# A minibinder interface on a family 28 glycosyl transferase protein

The starting design is a 70-residue minibinder that lays its strands against a helical face of the target, a bacterial glycosyl transferase family 28 C-terminal domain-containing protein.

Target sequence: MIFVTVGVQLPFDRLIRTMDEWASTRRRRDVLAQVGASTYVPRSLETRPFLKADELETVLQDAELIVAHAGMGSIITALELCKPIFILPRRAALGEHRNDHQLATATRMAAQPNVTVADDEQSLVGMLDAFRPHQAAQGLASQASERLLTELTAFIQAPAGRGRPGARA

Starting binder sequence: LPARVYTVPLPNPLSDDPDDIRRVRFLASGGRLLGFAVDDADDNEDLVDAYFADPAFQRVIAAALADSAQ

Predicted starting complex, target first:
Amino acid sequence: MIFVTVGVQLPFDRLIRTMDEWASTRRRRDVLAQVGASTYVPRSLETRPFLKADELETVLQDAELIVAHAGMGSIITALELCKPIFILPRRAALGEHRNDHQLATATRMAAQPNVTVADDEQSLVGMLDAFRPHQAAQGLASQASERLLTELTAFIQAPAGRGRPGARA
Amino acid sequence: LPARVYTVPLPNPLSDDPDDIRRVRFLASGGRLLGFAVDDADDNEDLVDAYFADPAFQRVIAAALADSAQ
């Protein structure tokens, strides 16, 4: 089963349409898409506007491939679960995002195991056609160190009130 | 160095409720921050910006980056 996600707040009709056309042409019945705010109505995909956390966990565990926008939540989750992920970044020039932050994310993530970046819809279709399910790549270490837990304990115990700090580098 | 995910509970910097705790995930490798996510939300940009503006959060990042360099 292939799981497609665009997040929940922004439309990404370009990705949903590409997946719908691919699934239709290749006669795939095994594509589930979390479409969020997208307005394109697919004909060959099972869709949900969002998935509750427990259902999303089940779907992600069962997925043999994740296809997503270049959001860090989806990327980190795929790496934690040792799932292959194809990412198509949103483009500011297409009116999909305020900036090209997702392109920068995709560039940083391209070196990670199991992460493959699609430059455009044609590349994504080619990647989908070439995809073969097999054992997942090595997972990431997900444990915080003792030192990090000590710093977090101190941070959590501090008063919550604060103003906006100065600029970061 | 291989990338590591650090999952930590942190207070919500946009809330006065001390029990409003968010699940924050860092991806870091070799002392560099590769990415950062809050809860399951891919696109909560206001909350992400609020975390990066918080000096206490910068100490958490620094500790995670130091650990990832080992």

Target residues are labelled as such throughout, and all others belong to the binder. Val5, Leu27 and Ala37 cover a largely hydrophobic surface that includes target Met72, Ile76 and Leu79. Arg25 makes polar contacts along the same face, while Asp42 and Asp43 form hydrogen bonds from a loop.

All structures and all shifts in binding described here are computed predictions, with no measurement to confirm them. Each mutant is made from the running best and compared with it.

## The strands and the target's helical face

Ala37→Met ranks far lower than the starting design. The alanine methyl on strand 3 rests against target Met72, whereas the mutant cannot be placed reliably on the target. Methionine may be too long for this space, although there are no dependable new contacts to confirm that. Alanine stays.

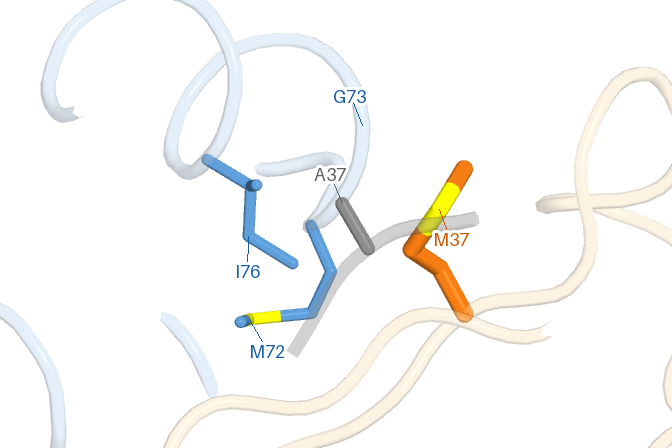
Ala37→Met, with the old side chain in gray, the new one in orange, and target Met72, Gly73 and Ile76 in blue. In every panel, a dashed line is a polar contact in that particular model; some don't hold up in repeat predictions, and the text doesn't count them.

Val5→Phe ranks about level with the running best and is not kept. Valine on strand 1 touches target Ile76, Glu80 and Leu140. In a shifted pose, phenylalanine keeps the first two, reaches target Leu79 and Ala141 through Gln143, and pairs its backbone with target Ser142 and Ala144. Leu27 loses its contact with target Leu79, so the ring may rearrange the packing more than improve it.

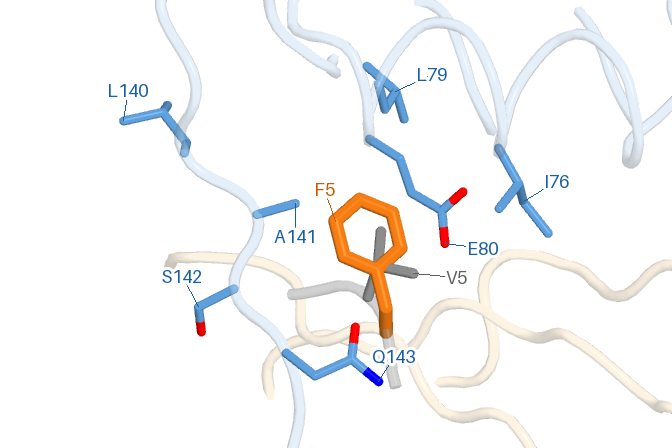
Val5→Phe among target Ile76, Leu79, Glu80 and Leu140 through Gln143.

With Leu34→Phe, predicted binding is essentially unchanged, and leucine remains. Both residues hydrogen-bond to target Arg108 through the backbone of strand 3. Such a bond needs no particular side chain, which probably explains the tolerance.

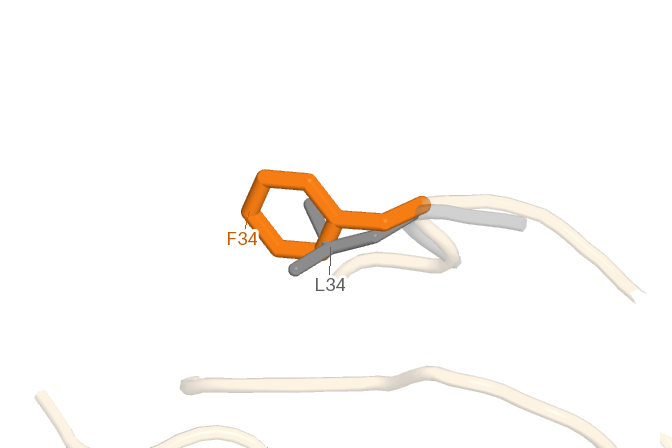
Leu34→Phe, with the old binder laid onto the new pose.

Thr7→Glu performs much like the running best in silico and is set aside. Threonine on strand 1 only grazes target Glu80, and glutamate puts a like charge beside it. New contacts from Arg59 to target Phe155 and from Asp67 to target Leu148 might offset some repulsion.

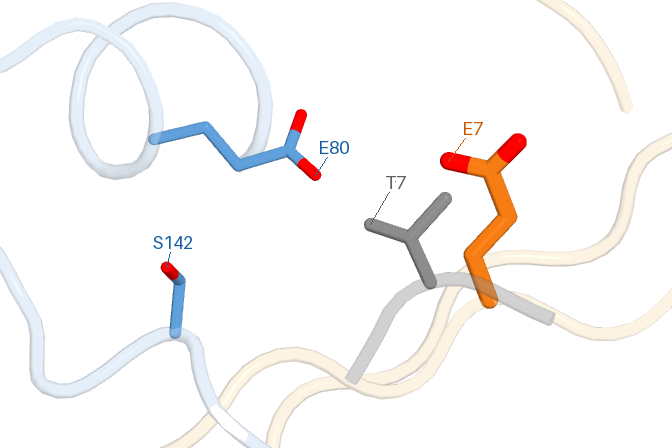
Thr7→Glu near target Glu80 and Ser142.

## The loops and neighbouring helices

Asp43→Thr leaves the ranking about where it was, so aspartate stays. The aspartate lies against target Gln9 and hydrogen-bonds to its backbone, while threonine hardly reaches it. The pose shifts and Glu45 loses its bond to target His97, but fresh contacts with target Leu148, Phe155 and Ile156 may compensate.

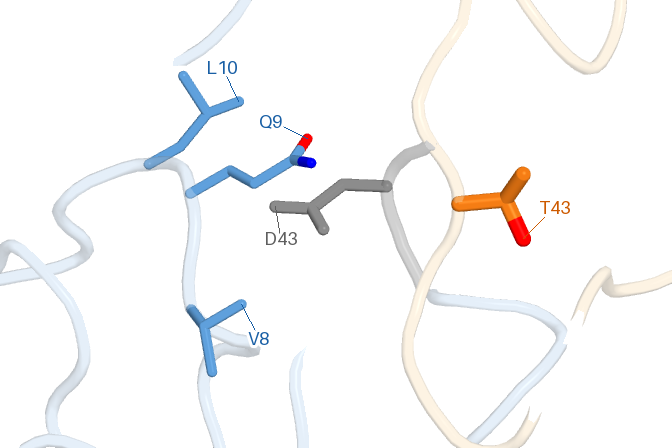
Asp43→Thr beside target Val8, Gln9 and Leu10.

The Asp54→Leu mutant is predicted to bind about as well as the running best and is dropped. Neither residue at this loop position holds a lasting contact with the target, so the added hydrophobic surface apparently finds no partner.

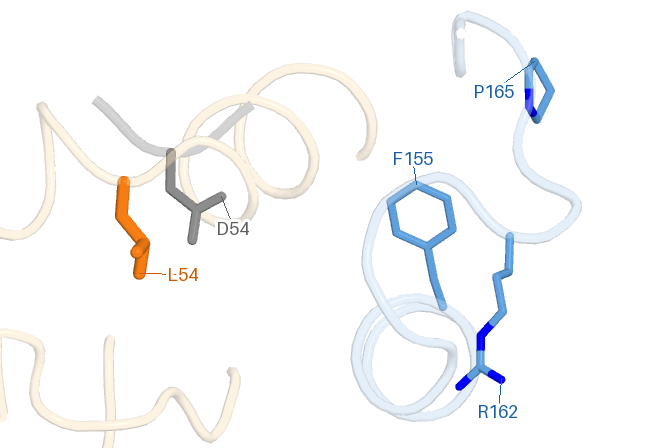
Asp54→Leu with target Phe155, Arg162 and Pro165.

Phe52→Arg outperforms the starting design in silico and becomes the running best. Phenylalanine on helix 1 leans on target Arg168, whereas arginine has no stable target partner. As the binder resettles, Leu27 meets target Met72, and Asp43 touches target Leu10 and bonds to its backbone. The benefit may come indirectly from this new seating.

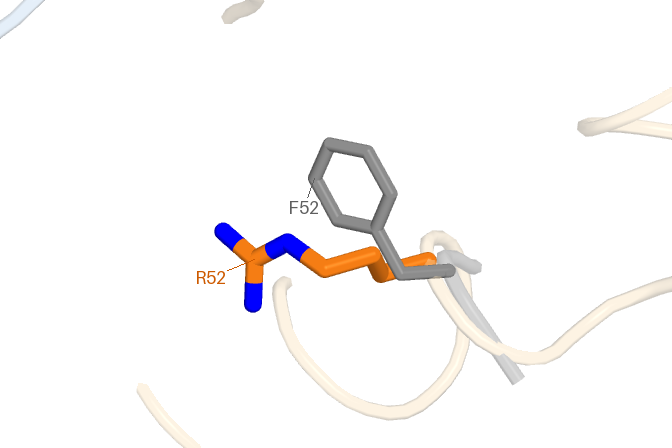
Phe52→Arg, with the earlier binder superimposed on the new pose.

Arg59→Met ranks alongside the new running best and is not carried forward. Arginine on helix 2 brushes target Ile156, and methionine settles against target Phe155 in a shifted pose. Methionine generally suits an aromatic neighbour, but this pairing brings no clear predicted gain.

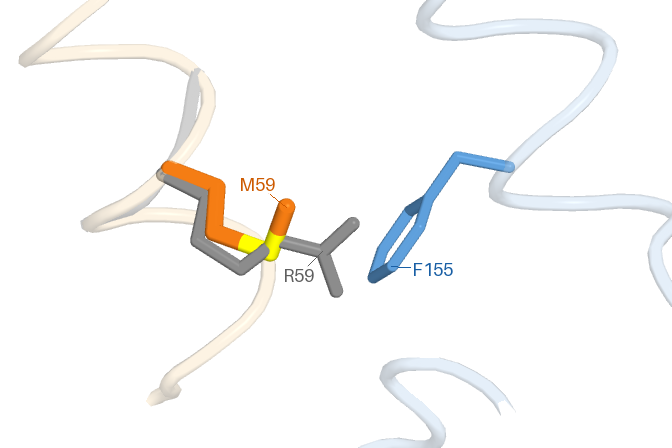
Arg59→Met near target Phe155, with the old binder overlaid on the new pose.

## Across the binder's strands

Ile21→Val makes no appreciable difference in silico, and isoleucine is retained. Neither side chain on strand 2 engages the target consistently. The pose moves and Asp42 gains a hydrogen bond to target His69, without a matching rise in rank.

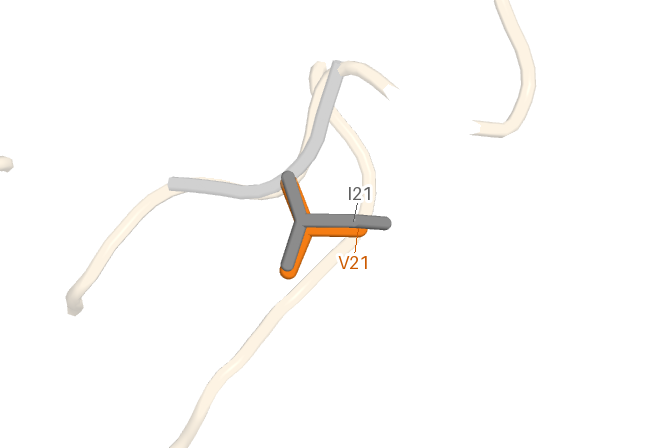
Ile21→Val, with the previous binder placed on the new pose.

Arg25→Leu is predicted to bind far more weakly and is rejected. From strand 2, arginine lies along target Ile76, hydrogen-bonds to target Thr77 and the backbone of target Gly73, and forms a salt bridge with target Glu80. Leucine preserves only the hydrophobic contact. Losing the polar network is the likely cause, and gains elsewhere, including a salt bridge from Asp49 to target Arg98, do not make up for it.

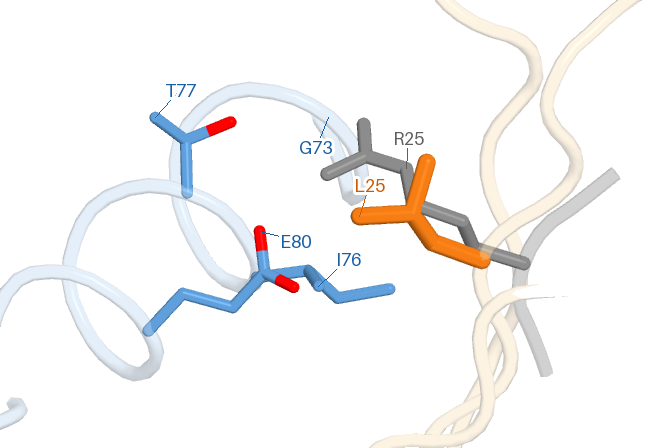
Arg25→Leu facing target Gly73, Ile76, Thr77 and Glu80.

For Tyr6→Lys, the ranking holds roughly steady, and tyrosine stays. The ring on strand 1 rests on target Leu148, a contact that lysine gives up. In the shifted pose, Asp42 bonds to target His69 and Ser74, which may balance the loss.

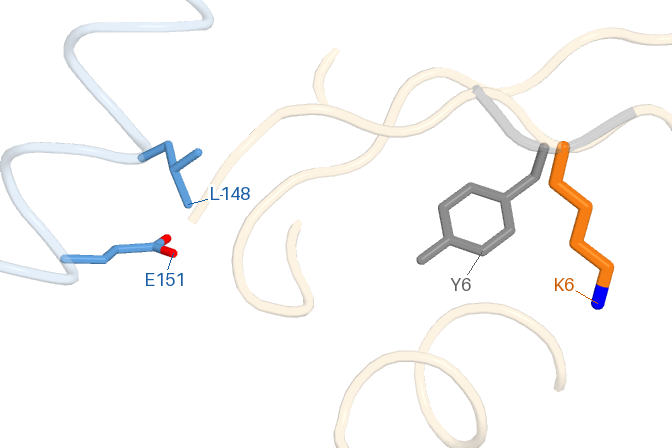
Tyr6→Lys near target Leu148 and Glu151.

Phe36→Asn underperforms in silico and is discarded. Phenylalanine on strand 3 makes only glancing contact with target Met72 and Ile76, and asparagine skims just the methionine. The pose shifts and Asp43 no longer rests against target Leu10. These light contacts explain little, so the ring may matter by supporting the binder's own fold.

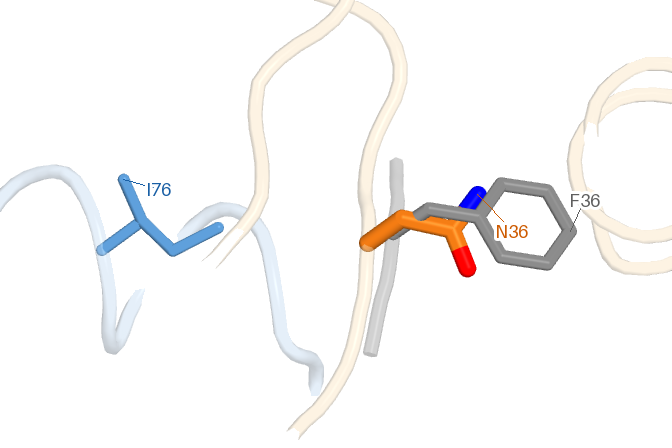
Phe36→Asn beside target Ile76.

Arg25→Pro ranks lower than the running best, so arginine remains. Like leucine, proline touches target Ile76 but cannot supply the hydrogen bonds or the salt bridge. Both mutants point to the value of arginine's charged tip, though the contacts do not show why proline costs less than leucine.

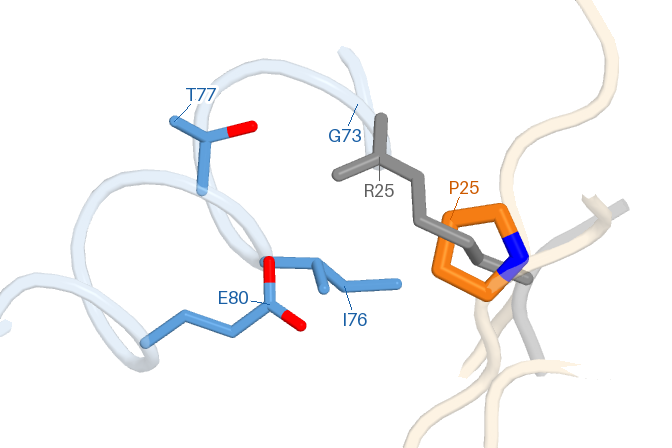
Arg25→Pro with target Gly73, Ile76, Thr77 and Glu80.

Ser29→Gln is predicted to bind more tightly, making Phe52→Arg + Ser29→Gln the running best. Serine on strand 2 has no regular target partner, whereas glutamine hydrogen-bonds to target Gln112. The longer side chain plausibly spans a gap that serine cannot. The pose also adjusts, bringing Asp42 against target His69.

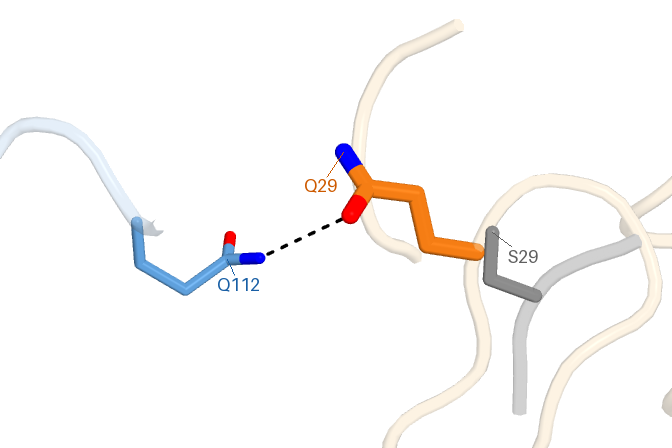
Ser29→Gln opposite target Gln112.

## The helices and the rim of the interface

Ala64→Ile ranks higher and joins the running best. Neither residue on helix 2 keeps a steady hold on the target, so the contacts leave the result unexplained. One possibility is that the larger hydrophobic side chain improves packing within the binder.

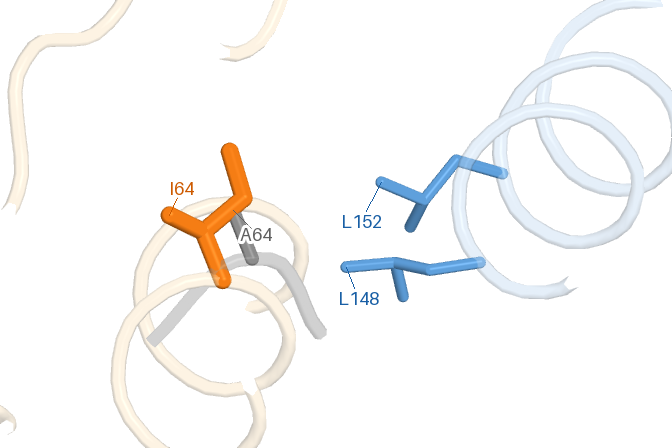
Ala64→Ile with target Leu148 and Leu152.

Predicted binding stays about the same with Asn44→Ser, which is not adopted. The loop asparagine sits against target Gln9, and the shorter serine scarcely reaches it. Asp49 also loses its salt bridge to target Arg98, while Leu27 picks up target Leu140 and Arg59 meets target Phe155. These gains and losses may cancel.

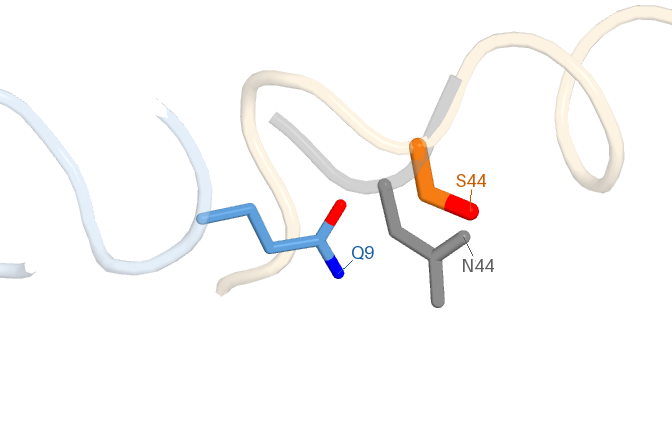
Asn44→Ser next to target Gln9.

Leu10→Phe is on a par with the running best in silico, and leucine is kept. In this comparison, leucine on strand 1 lacks a persistent target contact, while phenylalanine reaches target Ile156. Ala3 and Val5 also gain backbone bonds to target Ser142, showing that added contacts need not raise a design's rank.

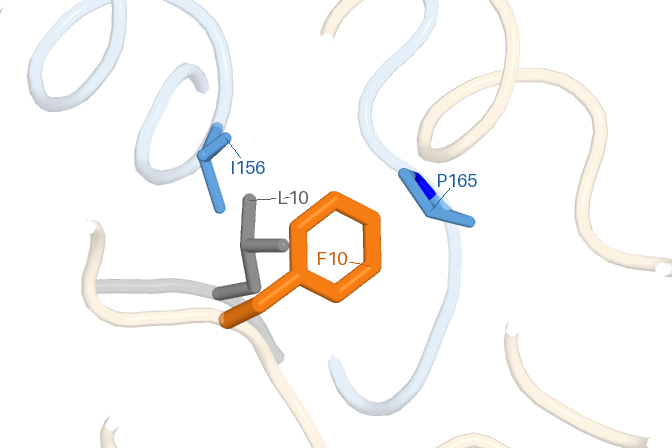
Leu10→Phe near target Ile156 and Pro165.

Val48→Lys outperforms the running best in silico and is carried forward. Neither residue on helix 1 stays in contact with the target, and the shifted pose loses a salt bridge between Glu45 and target Arg98. The contacts do not account for the gain. Lysine may simply suit a helix with the acidic Glu45 and Asp49 nearby.

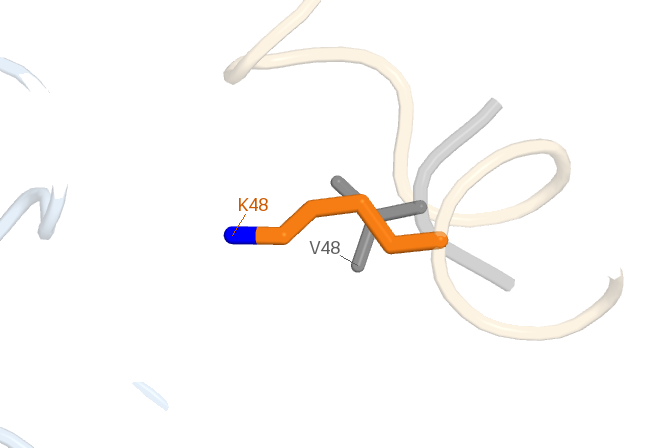
Val48→Lys in close-up.

Leu34→Asp ranks about the same as the running best and is left out. Both residues make the backbone bond to target Arg108 and lie against target Met109. Together with the phenylalanine mutant, this suggests that the position works mainly through its backbone.

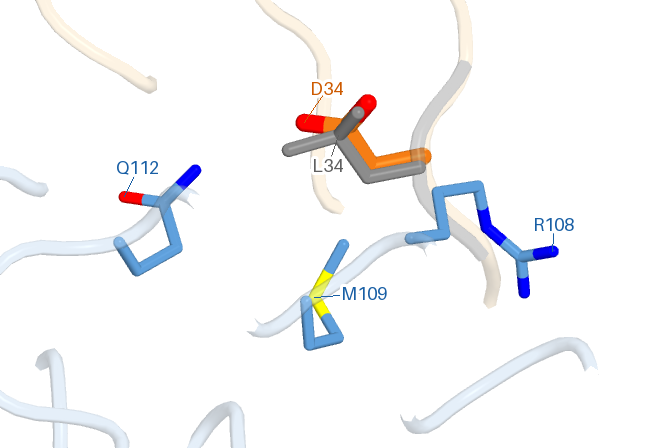
Leu34→Asp beside target Arg108, Met109 and Gln112.

## The interface as a whole

The best design overall is Ser29→Gln + Val48→Lys + Phe52→Arg + Ala64→Ile. It ranks far higher than the start, and its interface is predicted with confidence.

Final binder sequence: LPARVYTVPLPNPLSDDPDDIRRVRFLAQGGRLLGFAVDDADDNEDLKDAYRADPAFQRVIAAILADSAQ

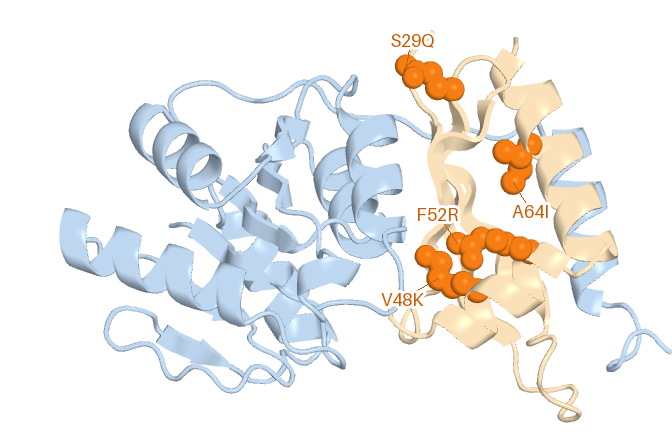
The final complex, with the target in pale blue, the binder in pale orange, and the side chains that differ from the start as orange spheres.

The predictions favor a binder that covers target Met72, Ile76 and Leu79 with hydrophobic side chains, here Val5, Leu27 and a small Ala37. Beside them, they favor arginine at position 25 to engage target Gly73, Thr77 and Glu80, and glutamine at position 29 to reach target Gln112.

Around this centre, the modelled Asp42 and Asp43 bond to the target backbone, while Asp46 and Asp49 pair with target Arg98. Strand 1 and helix 2 cover target Leu148, Leu152 and Ile156, where extra hydrophobic contact from position 10 or 59 brings no clear benefit. Lys48, Arg52 and Ile64 are also preferred, apparently for indirect reasons, and position 34 accepts both an aromatic and an acidic replacement.

The changes to avoid, according to the predictions, are a long side chain at position 37, a small polar residue in place of Phe36, and the loss of the charged, hydrogen-bonding tip of Arg25.